# Mutating a helical minibinder against a putative phage metallopeptidase

How can a small protein grip a surface where greasy and polar groups lie side by side? It must shield the nonpolar side chains from water while offering partners to any polar groups it covers. The target here, a putative phage metallopeptidase domain-containing protein from the Patescibacteria group, poses this problem with a helix bearing leucine, cysteine and valine among threonines and a histidine, next to a loop with exposed backbone, an aspartate and an asparagine.

Target sequence: MTKRAAKRAKLEWQRSTDLLTRVCHLVVACDLGYIRANRIFCYESTGAKTRAYARIWGLNRIWQRTLGTEPAYILEVISEKFNKLSLRDRDHILIHELLHIPKNFSGALVPHKRKGGVNEKRVRLLYQQVNKIARQQ

Starting minibinder, 79 residues: MKKEIFKFLDFLEKIVKELIKKDNPNSKKFKKKLSQIVSVLIALFGMINEKEQYNTDVSDNNYEDALEFIKEIKKKVEQ

The two are predicted to dock like this:
């Protein structure tokens, strides 16, 4: 670690009220009632080396037991990449990440390739609900 | 930032009012949706009002408490 500085930029995280607000909107609009929004911690990051636009982190069971805490998730967007997307594409990505959260809100993640997991058709259907409600603006 | 938060709070208020008109306030469906909305309000309050200062005693089975919480958050945002 010490003999290799961050290659381009230092990885930094910032809590994001704007991201939380949009996530909360999606949770309500998509009727994802199993998601405990007050246990979703939203970050924007810079300097991450991932090709992803966003990623989700689960607080797994052994950490929950060790710290004596309830399940939680971190939803992170890589702002250099995420902020260049259309609002539609941003919502699609956020819905996709939220679908990794299992119905029991356990701190585990539902993988892409498992039966009943994240898929593009489900993301698209949920986004239709967001558009339907957007007319209330 | 303030504008978007107010838009979202107005959206939530409208949903609560619509739920009251369509559902029995004591039904499981109503209580579940109201609980979701309260969870969202707690999350937003925590981010706006410093760290984790949130009202954990807001009843998730009383629509009047949810509407009052929305008003309280609007006041905080207006500051």
């Amino acid at each position: 670690m010490t003999k290799r500085a961050a290659k381009r930029a230092k990885l930094e995280w910032q809590r994001s009220t704007d991201l939380l607000t949009r996530v909360c909107h999606l949770v309500v609009a998509c009727d994802l009632g199993y998601i405990r929004a007050n246990r979703i911690f939203c970050y924007e990051s810079t300097g991450a080396k991932t090709r992803a636009y966003a990623r989700i982190w689960g607080l797994n069971r052994i950490w929950q037991r060790t710290l004596g805490t309830e399940p939680a998730y971190i939803l992170e967007v890589i702002s250099e990449k995420f902020n260049k997307l259309s609002l539609r594409d941003r919502d699609h990505i956020l819905i996709h990440e939220l679908l990794h959260i299992p119905k029991n809100f356990s701190g585990a993640l539902v993988p892409h390739k498992r039966k009943g997991g994240v898929n593009e058709k489900r993301v698209r259907l949920l986004y239709q609900q967001v558009n339907k409600i957007a007319r209330q603006q | 930032m303030k504008k978007e938060i107010f838009k979202f709070l107005d959206f939530l208020e409208k949903i609560v009012k619509e739920l009251i008109k369509k559902d029995n306030p004591n039904s499981k469906k109503f209580k579940k949706k109201l609980s979701q909305i309260v969870s969202v309000l707690i999350a937003l309050f925590g981010m706006i009002n410093e760290k984790e200062q949130y009202n954990t005693d807001v009843s998730d089975n009383n629509y009047e408490d949810a509407l009052e919480f929305i008003k309280e958050i609007k006041k905080k945002v207006e500051q």

All structures and binding outcomes described here are computational predictions, and none comes from an experiment.

The binder approaches with two helices. On the first, F8, F11 and L12 lie along the target helix between T21 and A29. On the second, residues from K33 to M47 meet both that helix and the target loop running from D31 to N38. Each trial mutates the template, meaning the best design so far, and is compared with it. Mutations always refer to the binder.

Trial 1. For E4S/F8I, the predicted outcome is essentially no change in affinity. Both positions are on the first helix. Isoleucine covers target T21, C24 and H25 as the phenylalanine does, and position 4 only grazes the target with either side chain. Binder S39 loses its hydrogen bond to target N38. An aromatic ring at position 8 seems dispensable, at least alongside E4S, but the starting design remains the template.

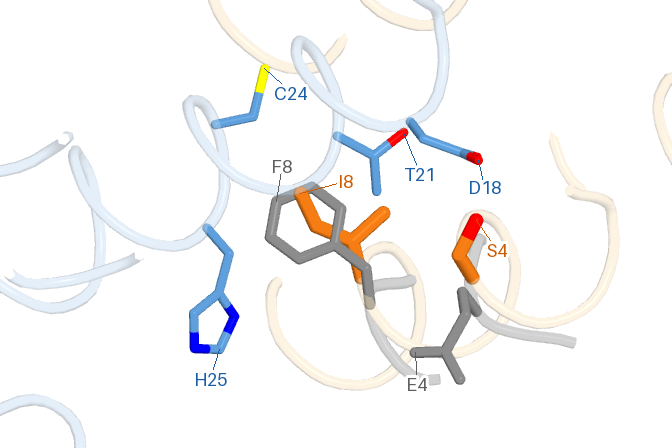
F8I and E4S, with old side chains in gray, new ones in orange, and target D18, T21, C24 and H25 in blue. These views use one predicted model apiece and draw its polar contacts as dashes; the discussion ignores those that don't recur across predictions.

Trial 2. With F8V/V40F in place, the binder is predicted to bind far worse. In the template, binder F8 rests on target T21, C24 and H25, while V40, on the second helix, sits against target C24 and A37. The variant cannot be placed reliably on the target. Valine may leave a gap at position 8, or phenylalanine may overfill position 40, and the trial cannot separate these explanations. Neither mutation is kept.

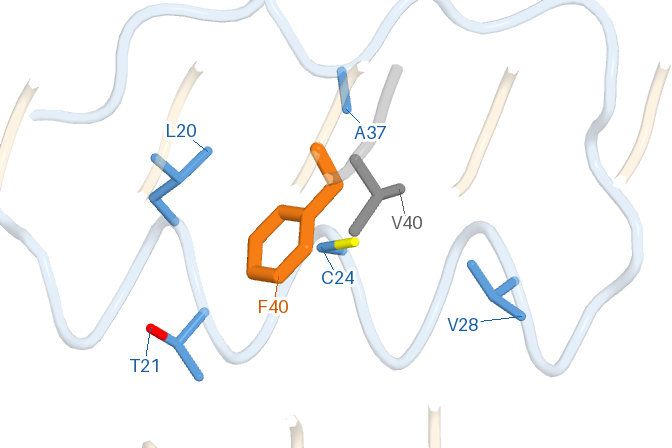
V40F with target L20, T21, C24, V28 and A37.

Trial 3. Given F8Y, computed binding to the target drops. The tyrosine still lies against target C24 and H25 and adds hydrogen bonds to their backbone, but it no longer covers T21. Binder F11 also loses contact with target H25 and V28, and binder M1 with target T17. Accommodating the hydroxyl probably costs more in nearby packing than the new bonds repay, so F8 stays.

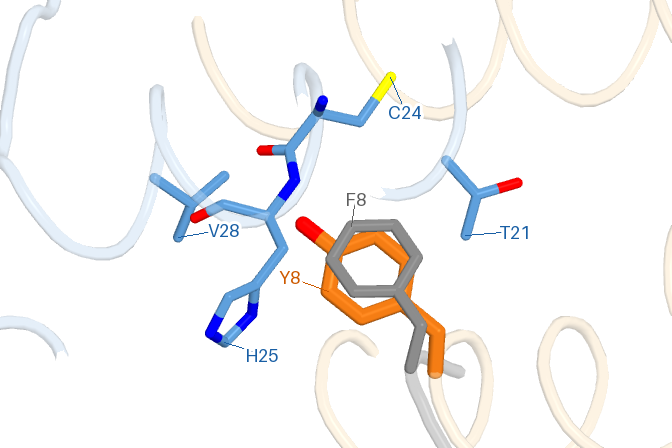
F8Y with target T21, C24, H25 and V28.

Trial 4. The binder with K14N is a predicted hit comparable to the template. This first-helix lysine has no lasting contact with the target, and the asparagine merely brushes target Q137. Little is given up or gained at this edge of the interface, and the template is unchanged.

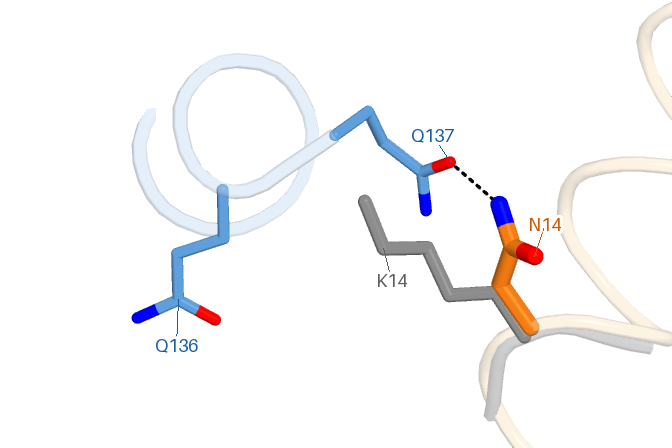
K14N with target Q136 and Q137.

Trial 5. In the presence of K33Q/L44V, modelled binding appears greatly diminished. On the template's second helix, K33 forms a salt bridge with target D31 and a hydrogen bond to the backbone of target V28, while L44 only skims target T17, L20 and T21. No dependable bound arrangement emerges for the variant. Glutamine lacks the charge for a salt bridge, and valine is shorter than leucine and less suited to a helix, so either could be responsible. Both are discarded.

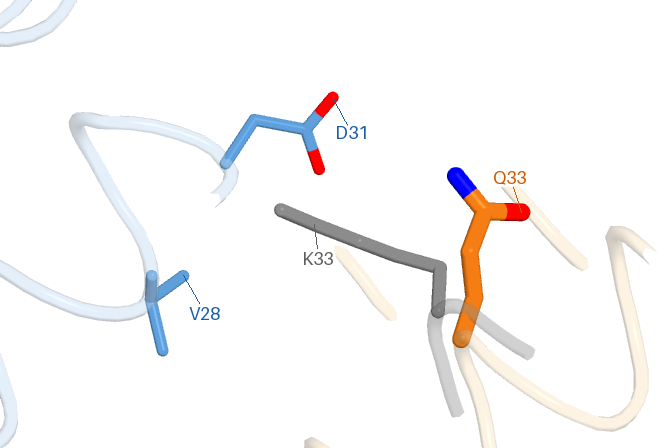
K33Q with target V28 and D31.

Trial 6. For predicted binding, V40I is inconsequential. Isoleucine meets the same target residues as valine, C24 and A37. Around it, binder L44 settles against target L20, while binder M1, F11 and L12 lose contact with target T17, A29 and V28, respectively. The site seems to accept one extra carbon without rewarding it, and V40 is retained.

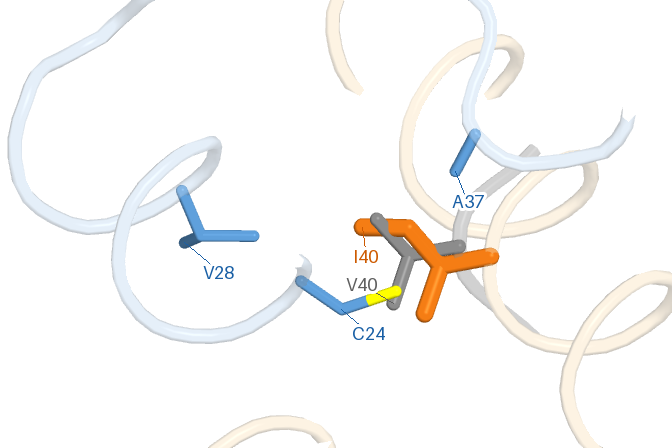
V40I with target C24, V28 and A37.

Trial 7. For Q36L/A43Y, the predicted outcome is a large loss of affinity. Both positions are on the second helix, where Q36 hydrogen-bonds to the backbone of target V27 and L32, and A43 fits against target L20, A37 and N38. The variant has no convincing position on the target. A leucine side chain cannot make those hydrogen bonds, and tyrosine may be too bulky for a space occupied by a methyl group. Either could explain the loss, and the pair is dropped.

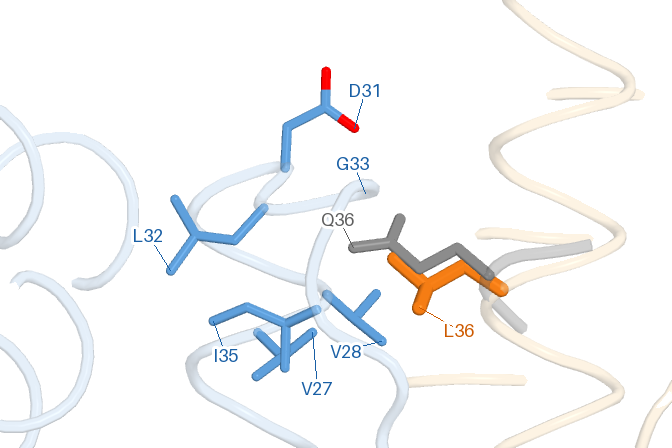
Q36L with target V27, V28, D31, L32, G33 and I35.

Trial 8. With Q36Y in place, the binder is expected to bind far worse. The complex again cannot be modelled with confidence, this time because of a single mutation. Besides bonding to the target backbone, glutamine nestles among target V27, V28 and G33. Its slim, flexible side chain ends in an amide that can both donate and accept hydrogen bonds, a fit that a rigid ring probably cannot reproduce. Q36 stays.

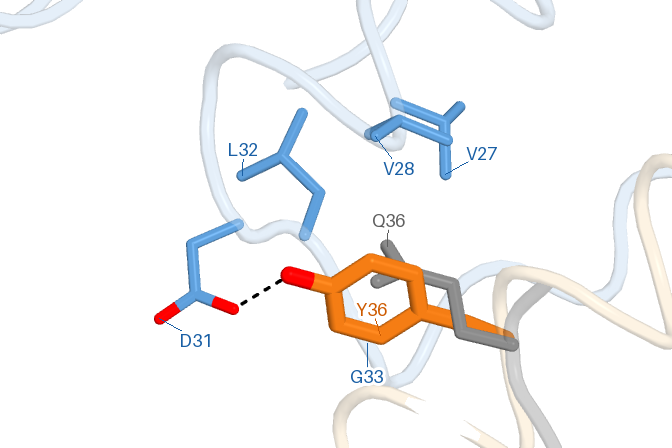
Q36Y with target V27, V28, D31, L32 and G33.

Trial 9. Given S39D, predicted binding rises. On the second helix, serine hydrogen-bonds to target N38 and to the backbone of target A37. Aspartate preserves both links and also presses against target R36 and A37, while binder V40 gains contact with target V28. The larger polar group may fit the loop more closely, and a negative charge near an arginine could help, although no salt bridge is seen. S39D enters the template.

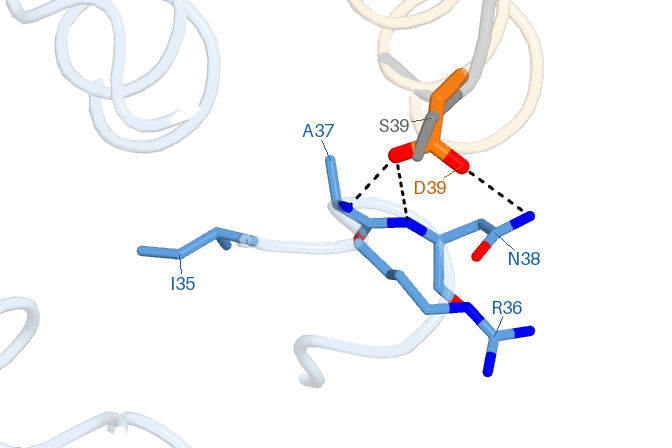
S39D with target I35, R36, A37 and N38.

Trial 10. The binder with I5M/L44W is a stronger predicted hit than the template. Position 5, on the first helix, only grazes target T17 and T21 before and after. At position 44, a glancing leucine gives way to a tryptophan that spreads over target L20, T21 and C24 and hydrogen-bonds to T21. A broad ring with an NH donor suits such a mixed surface, making it the likelier source of the gain, though it is not tested alone. Binder M47 gains contact with target N38 and F41, binder Q36 shifts from target V28 to G33, and binder D39 loses its contact with target R36 and its bond to A37. Both mutations are carried forward.

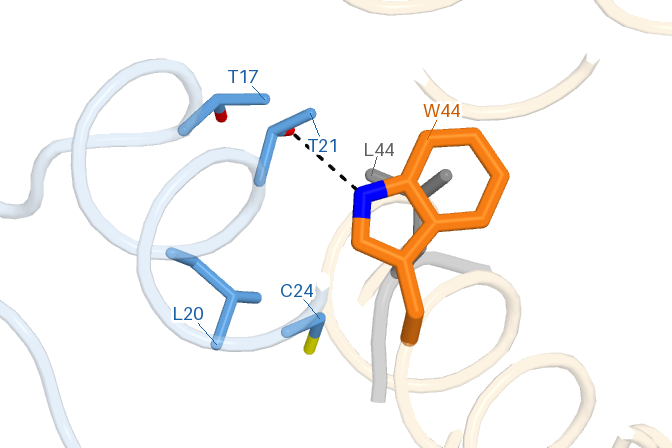
L44W with target T17, L20, T21 and C24.

Trial 11. In the presence of E4R, computed binding appears sharply diminished. Glutamate makes only light contact with target D18 and T21, whereas arginine forms a salt bridge with D18. That looks favorable, so the contacts do not explain the result. An attractive charge pair is no guarantee of a better design, and E4 is kept.

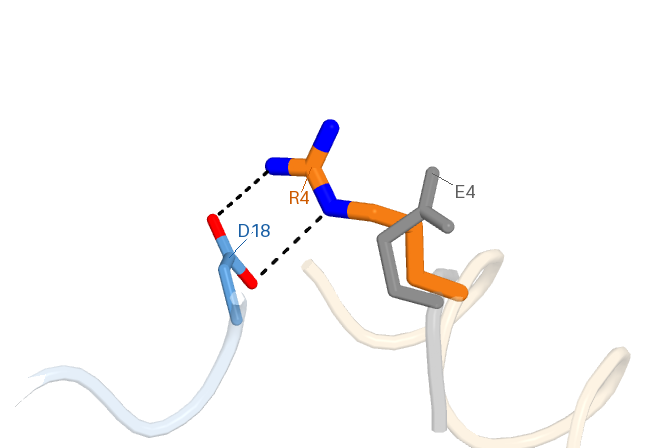
E4R with target D18.

Trial 12. For modelled binding, D39S/T56V makes little difference. In the current template, D39 no longer holds a steady contact with the target, and neither does the restored serine. Position 56, in a binder loop, is likewise unengaged as threonine or valine. The earlier advantage of aspartate may have faded once I5M/L44W arrived, though T56V clouds the comparison. The template keeps D39 and T56.

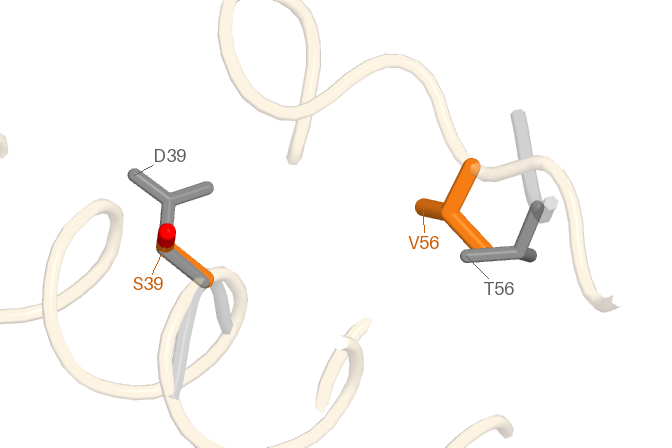
D39S and T56V, with no target residue close enough to be drawn.

Trial 13. For Y54A, the predicted outcome is a large loss of affinity. Neither side chain at this binder loop position makes lasting contact with the target, so the interface offers no explanation. One possibility is that the tyrosine supports the binder's own fold. The mutation is rejected.

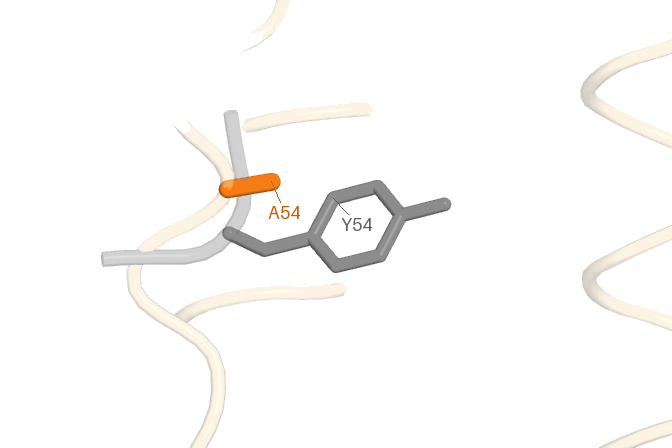
Y54A, with no target residue near enough to show.

Trial 14. With I15D in place, the binder is predicted to bind far worse. In the template, this first-helix isoleucine makes a nonpolar contact with target I133. With aspartate, no trustworthy complex is obtained. A carboxylate pays heavily for leaving water to sit beside a hydrocarbon, and it may also unsettle the helix. I15 remains.

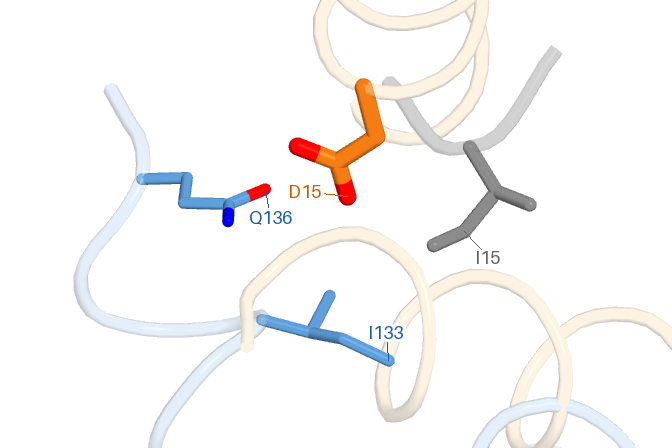
I15D, with the variant laid onto the earlier design's pose, beside target I133 and Q136.

Trial 15. Given A43L, expected binding drops. Leucine touches target A37 and N38 just as alanine does, so its added bulk brings no new partner. The second helix probably passes too close to the target loop to favor a large side chain here, which also fits the outcome of Q36L/A43Y. Alanine is retained.

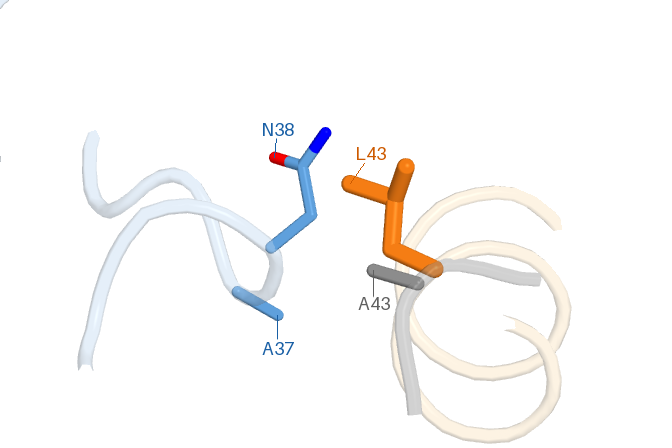
A43L with target A37 and N38.

Trial 16. The binder with M1S/W44L is a much weaker predicted hit than the template. At the binder's N-terminus, the backbone hydrogen bond to target D18 survives the change of side chain. Leucine at position 44, however, reaches only target L20, giving up C24 and both the packing and the hydrogen bond at T21. Binder Q36 rearranges its contacts, and binder V40 and M47 part from target V28 and N38, respectively. This again points to the tryptophan, although a cost from M1S cannot be excluded. The template stands.

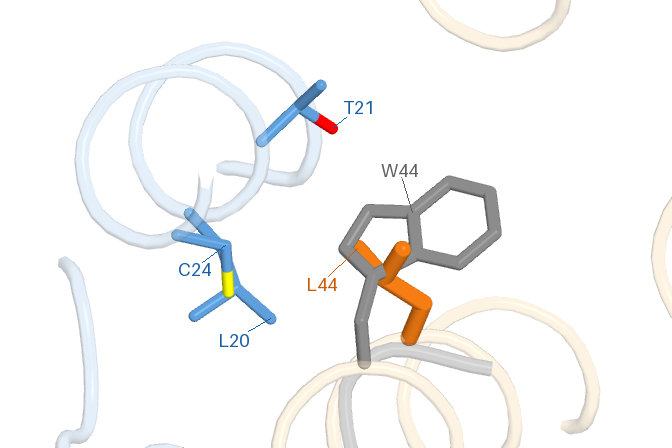
W44L with target L20, T21 and C24.

Trial 17. In the presence of F8L/F11L, modelled binding appears greatly diminished. The leucines keep the same target partners: T21, C24 and H25 for position 8, and H25, V28, A29 and I133 for position 11. Binder E4 gains a salt bridge to target R22 and binder K14 a hydrogen bond to target Q136, while binder K33 loses its bond to target V28 and binder M47 its contact with target N38. Leucines may fill the space less fully than flat rings, even with the same neighbors. The tolerance of isoleucine in trial 1 casts some suspicion on F11L, but neither mutation is isolated, and neither is kept.

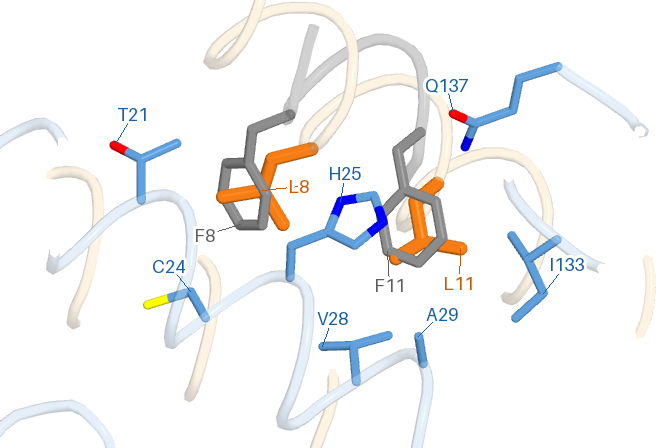
F11L and F8L with target T21, C24, H25, V28, A29, I133 and Q137.

Trial 18. For predicted binding, K33R is about neutral. Arginine preserves the salt bridge with target D31 and the hydrogen bond to the backbone of target V28, and adds some packing against D31. Either long, positive side chain seems able to do this job, and the template keeps lysine.

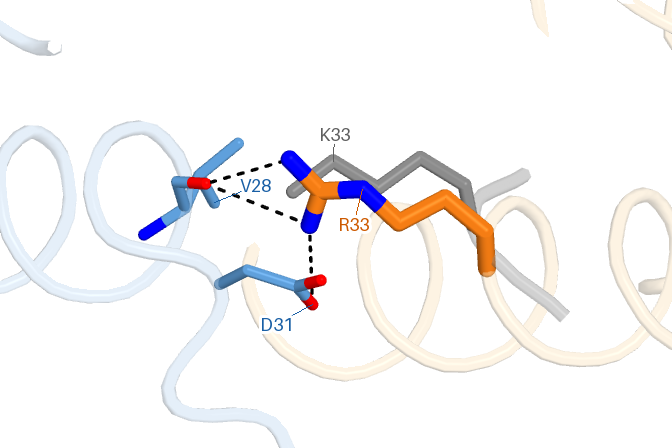
K33R with target V28 and D31.

The best design overall carries I5M/S39D/L44W. It is predicted to bind far better than the starting design, and its interface is modelled with confidence.

Final sequence: MKKEMFKFLDFLEKIVKELIKKDNPNSKKFKKKLSQIVDVLIAWFGMINEKEQYNTDVSDNNYEDALEFIKEIKKKVEQ

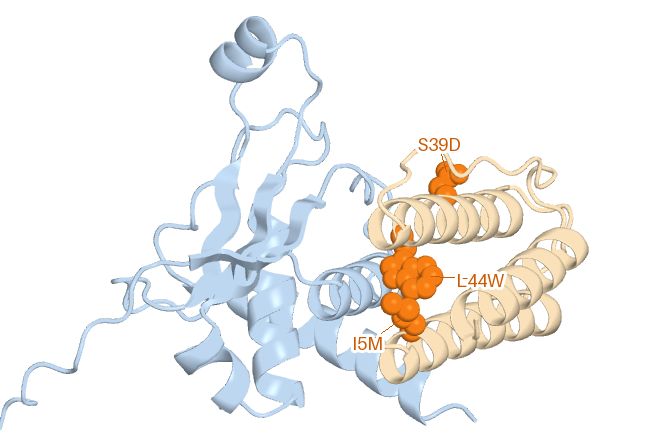
The whole final complex, with the target in pale blue, the binder in pale orange, and the side chains that differ from the start as orange spheres.

For this target, the predictions favor broad nonpolar coverage of its exposed helix. Binder F8, F11 and L12 cover the stretch from target T21 to A29, with F11 and I15 also meeting target I133. Tryptophan appears to suit binder position 44, where it combines packing over target L20 and C24 with a hydrogen bond to T21, and binder M47 extends the contact to target F41. The favored side chains nearby are compact: valine or isoleucine at binder position 40 and alanine at 43. Where the target helix turns into a loop, the predictions favor glutamine at binder position 36 to bond with the backbone, and lysine or arginine at 33 to pair with target D31. Aspartate at 39 helps in the starting context but may matter less later.

The predictions disfavor tyrosine at binder position 8 or 36, leucines at both 8 and 11, extra bulk at 43, and aspartate at 15. They also argue against E4R and Y54A, whose predicted costs cannot be read from contacts with the target.